Tuning a minibinder against a CHAP domain

The target was a CHAP domain-containing protein from Actinomycetota, possibly one domain of a longer chain: MSASKGRQALAEALRHVGVRESPPGSNRTMFGRWFGIDGVPWCAIFASYCFDVGAGVVLCRGWHGAGVGPRGVAYVPTLAAWLKADGRWMDAAQPGDLVVFDWDGGLPDHVGIVIRAHGDRLQTVEGNTGIGNDSDGGEVMRRERRFEQAAGFGRL

The starting design was a 67-residue minibinder: MLKVLIDKEKFNKLSKKKQEKALKDARETKRWAELTGEEAEIIFATTEEVKNAGPPSQEVIVKSYLQ

Co-folded model of the target and the binder:
């Protein structure tokens, strides 16, 4: 039995744990180069990479919104809107779901992929994160998050 | 042309700090649209116009969810 699209994307994401921006602080990564816009915040680009390369799914396919390209989406608010419009927005987590965060109110501003949910905790893999920096840390890392921090989940 | 809509009725009720945040978010959305090859404009619109703008297949909508 084949893994779900989300689980395939998760497997791809886990292969990249430890990848960092180079030079440090530059936002320049293999993922930005793959997407066609390097040097920009890259958490959504990383999620796009993992879904396309890992699962053959192009995030925001068919849309012309801000941050959308032929290989996915670079802008979290557009991704969140697409998930909601396409009936994929969930209020509970499964492994391989996208998890969307809104750290400061207003538009959502960070995204990761759920590894596991247990009680009020989430384990995630995220691009552009780091110890002490939740949205621009410059690394692909596993993170411990609280369920209450999620604005919602995207299920492909 | 992509439209970045600000609900002017909700915007006008926000504190100055929250208004600055909404404008920063709208400018960020405009910048992202331009990075991906589309011209965008920030437009103050009525709540009804924002509600009726439809899905972002033709535009990106900045909604004020500030409660």

The site on the target was mostly loops, including a stretch from H64 to V68, nearby A74 and Y75, and another stretch from D102 to P108. All structures here were computed, and each effect on binding is a prediction drawn from a modelled interface rather than a measurement.

The starting binder leaned on its second helix. Along it, K21 formed a salt bridge with target D104, D25 lay against target L107, and E28 and T29 met target Y75, with T29 supplying hydrogen bonds. W32 spread over target V40, A66, G67, A74 and Y75, while A33 sat on target A66 and T36 hydrogen bonded to the backbone of target G67. Each mutant was made from the running best and compared with it.

A33V+T36Q+L66Q appeared to impair predicted binding. On the helix, V33 still rested on target A66, and Q36 hydrogen bonded to the backbones of target G67 and V68. Binder position 66, in a loop, stayed clear of the target. The contacts did not explain the decline, so the starting design remained the running best.

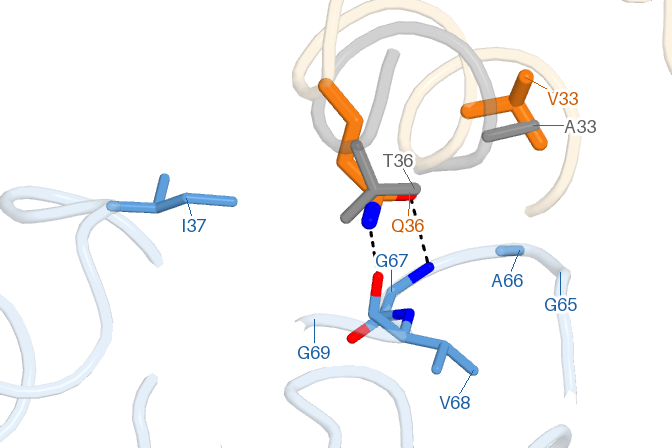
T36Q and A33V near target A66, G67 and V68, with old side chains in gray, new ones in orange and target residues in blue. Each close-up shows one of several predicted models, with close polar atoms joined by dashes; the discussion ignores those that don't recur across predictions.

Computationally, the binder carrying K21Q+D25M+E38L+V62A bound unfavorably compared with the running best. Neutral Q21 gave up the salt bridge to target D104. M25 shifted from target L107 to G106, loop residue 38 shifted from target H64 to G65, and A62 lost a faint touch on target L107. Removing three charged side chains may have left the binder less suited to the site's polar groups.

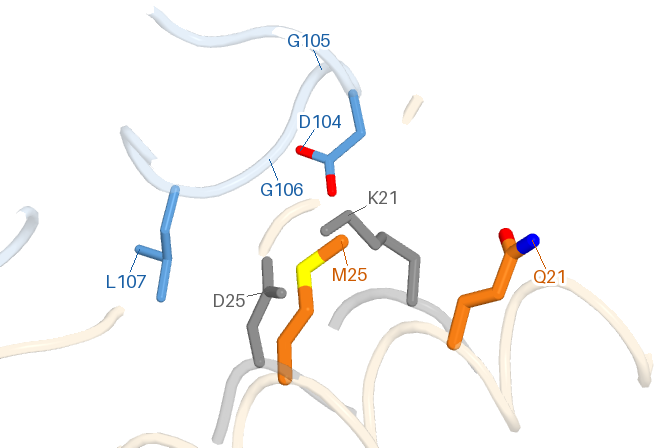
D25M and K21Q beside target residues D104 to L107.

Were the binder to take on K16P+W32Y+E38N+P56M, the predicted result would be an improvement in binding. The smaller ring of Y32 let go of target V40 but kept the tryptophan's other partners, and its backbone hydrogen bonded to that of target G67. Loop residue 56 moved from target W63 to H64, which N38 now only grazed. P16 made no lasting contact. No single substitution could be credited, and all four were carried forward.

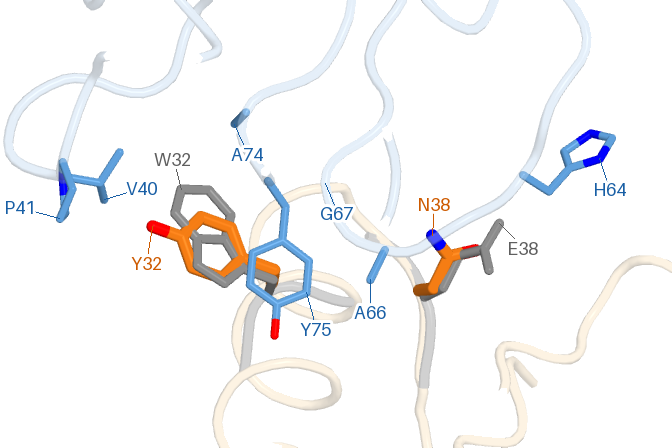
W32Y and E38N with target V40, H64, A66, G67, A74 and Y75.

With L2T+K21W+T29V+Y65L, predicted binding went down sharply. Valine has the shape of threonine without its hydroxyl, and V29 still lay against target Y75 but made neither of the old hydrogen bonds. E28 picked up a bond to that tyrosine. T2, W21 and L65 lost their holds on target G65, D104 and G106 respectively, so the damage may have been spread across the interface.

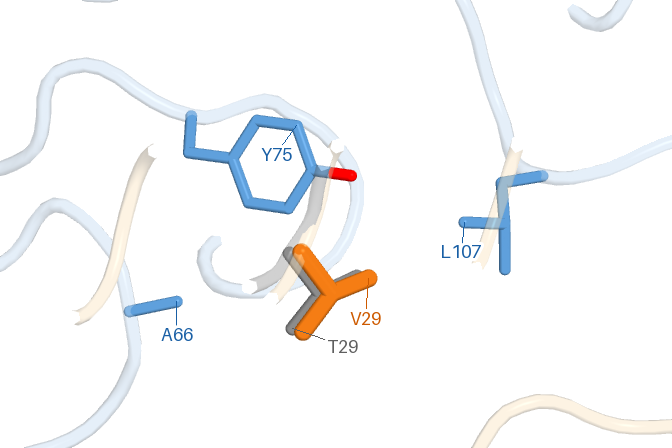
T29V with target A66, Y75 and L107.

L2T+K21S+Q58L+Y65I appeared to weaken binding in the model. Q58, on the binder's third strand, had hydrogen bonded to target T78, which a leucine side chain cannot do. The short T2 and S21 no longer engaged target G65 and D104, and I65 only brushed target G105 where the tyrosine had rested on G106. All four positions loosened, a plausible reason for the setback.

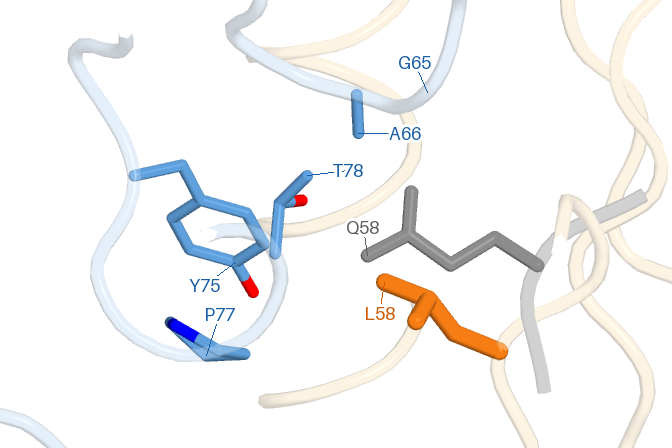
Q58L near target A66, Y75 and T78.

The binder carrying E28G+Y32L+I61M+Y65W was computed to bind far less favorably than the running best. It could not be placed reliably on the target, so its contacts were unknown. Glycine removed a side chain that had lain against target Y75 and also tends to destabilize helices. Leucine at 32 took the flat ring away from the middle of the interface. Either could have contributed, as could the two loop substitutions.

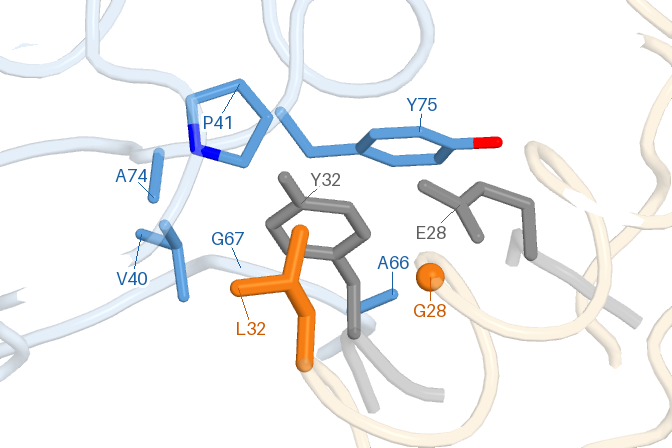
Y32L and E28G with target A66, G67, A74 and Y75.

Were the binder to adopt K21E+Y32F+A33L+S64P, a large loss of binding would be expected. Again the model found no trustworthy arrangement. E21 put a negative charge where lysine had paired with the negative target D104, and L33 added bulk where alanine had fitted against target A66. Repulsion and crowding were reasonable suspects, though proline might also have reshaped the binder's loop at 64.

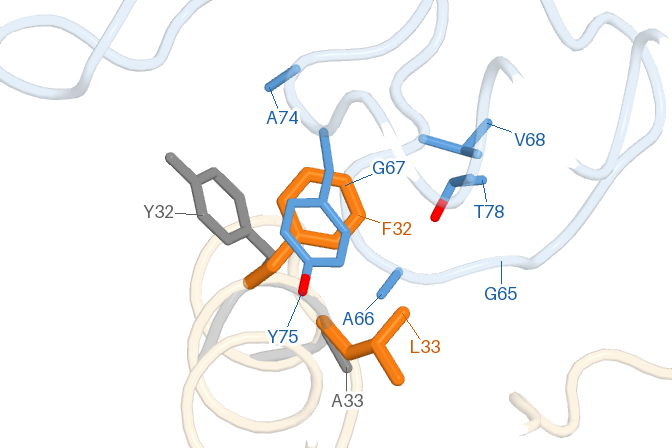
Y32F and A33L, with the mutant laid onto the earlier design's pose, near target A66, G67, A74 and Y75.

On making E28L+L35F+Y65M, computed binding fell steeply, and the binder's position on the target became uncertain. Previously, E28 had lain against target Y75, helix residue L35 had skimmed target I37 and V40, and Y65 had rested on target G106. Phenylalanine might look suited to those two greasy residues, but any benefit was impossible to judge in this company.

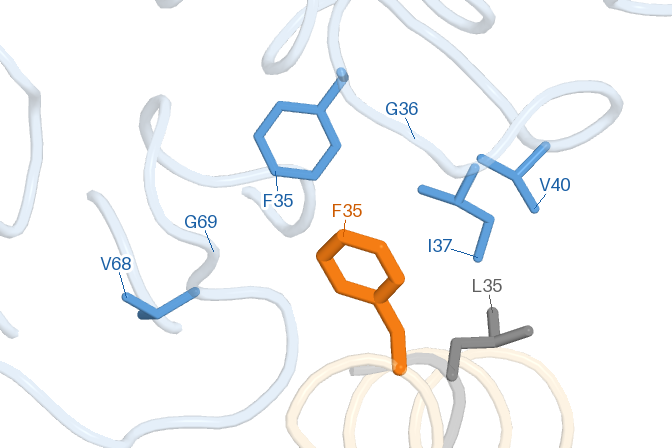
L35F near target F35, I37 and V40.

D25N+R31L+M56A appeared to impair modelled binding. N25 stayed against target L107 but lacked the hydrogen bond that aspartate had made to its backbone in the running best. L31 lost a marginal contact with target V40, and A56 no longer reached target H64. A new hydrogen bond from E28 to target Y75 apparently did not make up for these losses.

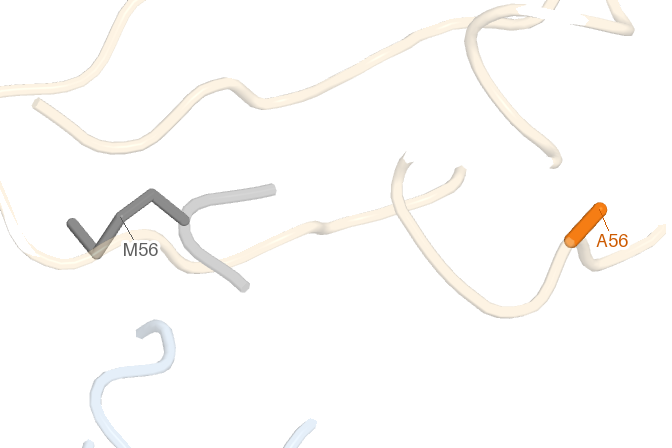
M56A, with the old binder laid onto the new pose and no target residue close enough to be drawn.

Computationally, the binder carrying K21L+Y32F+Q58E+S64A bound comparably to the running best, which stayed in place. F32 kept the tyrosine's contacts and added target V40, suggesting that the hydroxyl was dispensable. L21 traded the salt bridge for packing against target D104 and G106, and L35 settled onto target I37. E58 lost the bond to target T78, while A64 made no contact. Either those two polar links mattered little here, or the extra packing offset them.

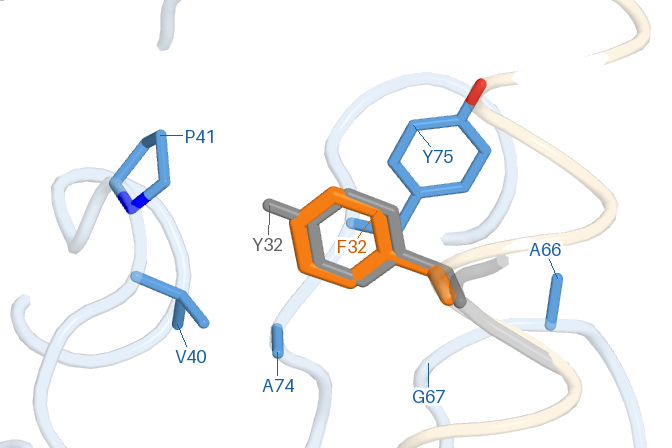
Y32F with target V40, A66, G67, A74 and Y75.

Were the binder given K21R+R31N+Y32P+T36I, the prediction would be a severe loss of binding. No dependable complex emerged. Although R21 preserved the positive charge, P32 removed the aromatic ring and put a helix breaker at the center of the binding face. I36 also lacked the hydroxyl of the threonine that had bonded to target G67. Proline seemed the likeliest culprit, but it was not tested alone.

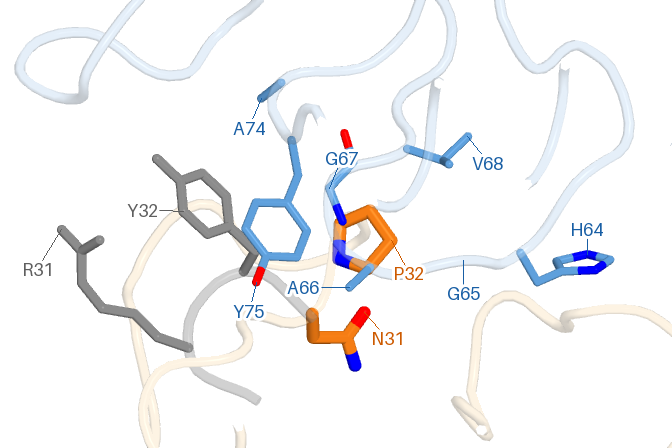
Y32P and R31N, with the mutant laid onto the earlier design's pose, near target A66, G67, A74 and Y75.

With L2E+L35M+I61F+S64R, predicted binding went down. Yet M35 packed against target I37 and V40, F61 reached target L107, and R64 formed a salt bridge with target D102. The one visible loss was on the first strand, where charged E2 gave up leucine's contact with target G65. That loss may have outweighed the gains, but the contacts offered no firm explanation.

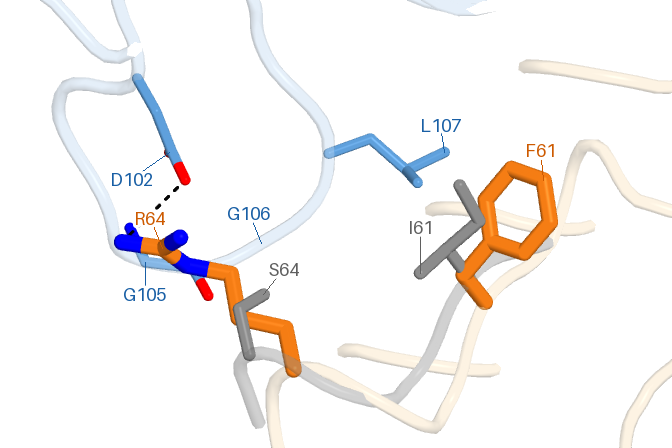
S64R and I61F with target D102, G105, G106 and L107.

N38E+M56N+V62N appeared to improve predicted binding greatly. E38, restored to its starting identity, and N56 both packed against target H64 and hydrogen bonded to it, which suits a histidine ring with two polar nitrogens. N62 bonded to the backbone of target G106, where valine had made no lasting contact.

Elsewhere, S64 gained a hydrogen bond to target D102, L2 reached target A66 and L35 met target I37. Y32 lost its packing on target G67, and T36 its bond to that residue. The new polar links probably drove the gain, though their shares could not be separated. This mutant became the running best.

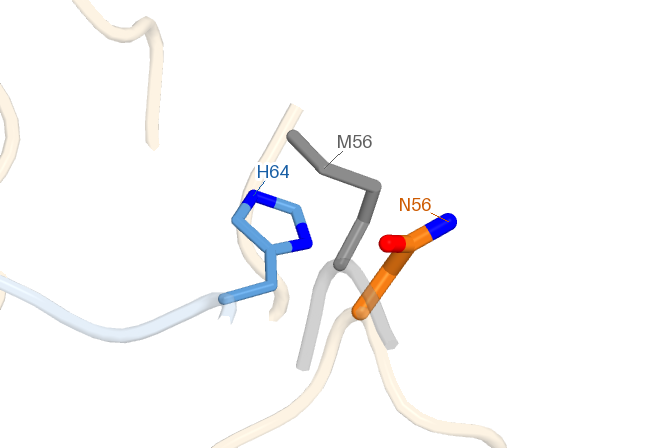
M56N beside target H64.

The binder carrying I6V+Y32F+I43V was computed to bind about as well as the running best, and was not kept. Strand positions 6 and 43 lay away from the target. F32 again retained the tyrosine's contacts and added target V40, while Y65 slipped off target L107. This strengthened the inference that the ring at 32 mattered more than its hydroxyl.

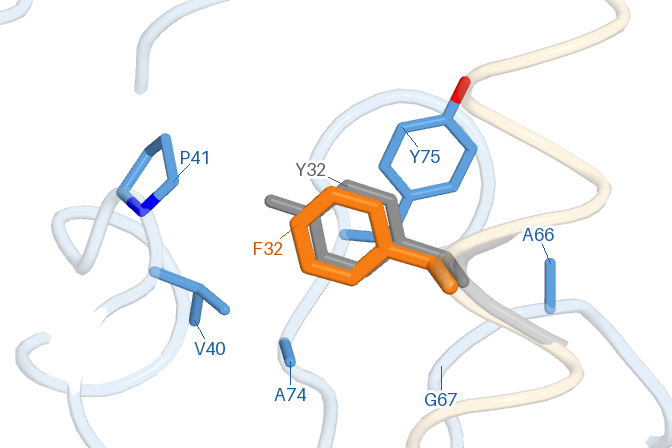
Y32F among target V40, A66, G67, A74 and Y75.

Were the binder to take on Y32W+V60I+Y65F, a loss of binding would be predicted. W32 covered more of the target but lacked the backbone bond to target G67. F65 kept target G106 and lost L107, which I60, like valine before it, only grazed. D25 and T36 regained hydrogen bonds, but S64 lost its bond to target D102, and L2 and L35 lost packing. The larger ring may have shifted the binder's seating, though the loop substitutions could also have done so.

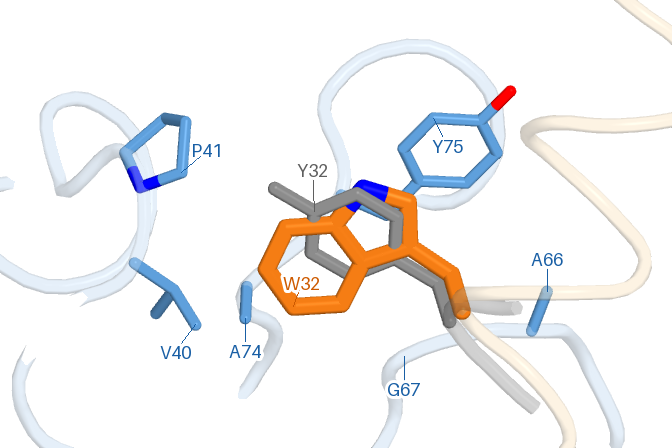
Y32W with target V40, A66, G67, A74 and Y75.

With E28D+Q58L+S64G, modelled binding dropped a long way. The shorter D28 still met target Y75, but L58 forfeited hydrogen bonds to target T78 and the backbone of target A66, and G64 forfeited the one to target D102. E38 also lost its bond to target H64, and L2 and L35 lost packing. Bonds regained by D25 and T36 seemingly could not replace that network.

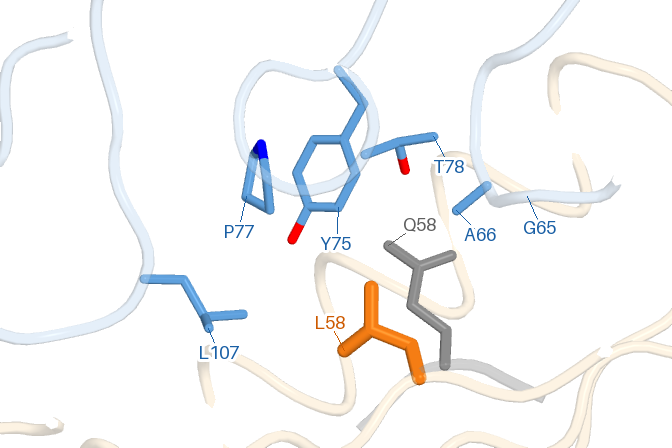
Q58L with target A66, Y75, T78 and L107.

The best design overall was the N38E+M56N+V62N mutant, predicted to bind far better than the start, with a confidently modelled interface. Its net substitutions were K16P+W32Y+P56N+V62N, giving this sequence: MLKVLIDKEKFNKLSPKKQEKALKDARETKRYAELTGEEAEIIFATTEEVKNAGPNSQEVINKSYLQ

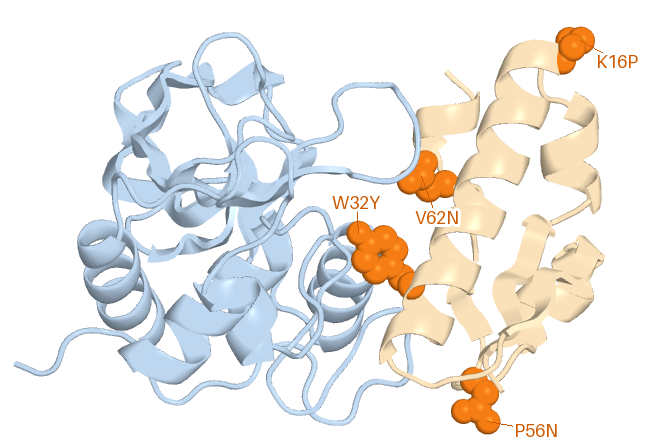
The whole final complex, with the target in pale blue, the binder in pale orange and side chains that differ from the start as orange spheres.

For this target, the predictions favored a helix laid across target A66, G67, A74 and Y75, with tyrosine or phenylalanine at binder position 32. Around that ring, the best design kept E28 and the hydrogen-bonding T29 against target Y75, and a small A33 over target A66. L2 and L35 added hydrophobic packing at the edges.

The predictions also favored polar partners for the target's loops: E38 and N56 for target H64, Q58 for target A66 and T78, N62 for the backbone of target G106, and S64 for target D102. K21 paired with target D104, although leucine was tolerated in one combination.

Every mutant that replaced L2, E28 or Y65 was predicted to fare worse, as were those with leucine at 58, a larger residue at 33, an acid at 21 or a nonaromatic residue at 32. Those are the choices to avoid, with the caution that each was tested alongside other substitutions.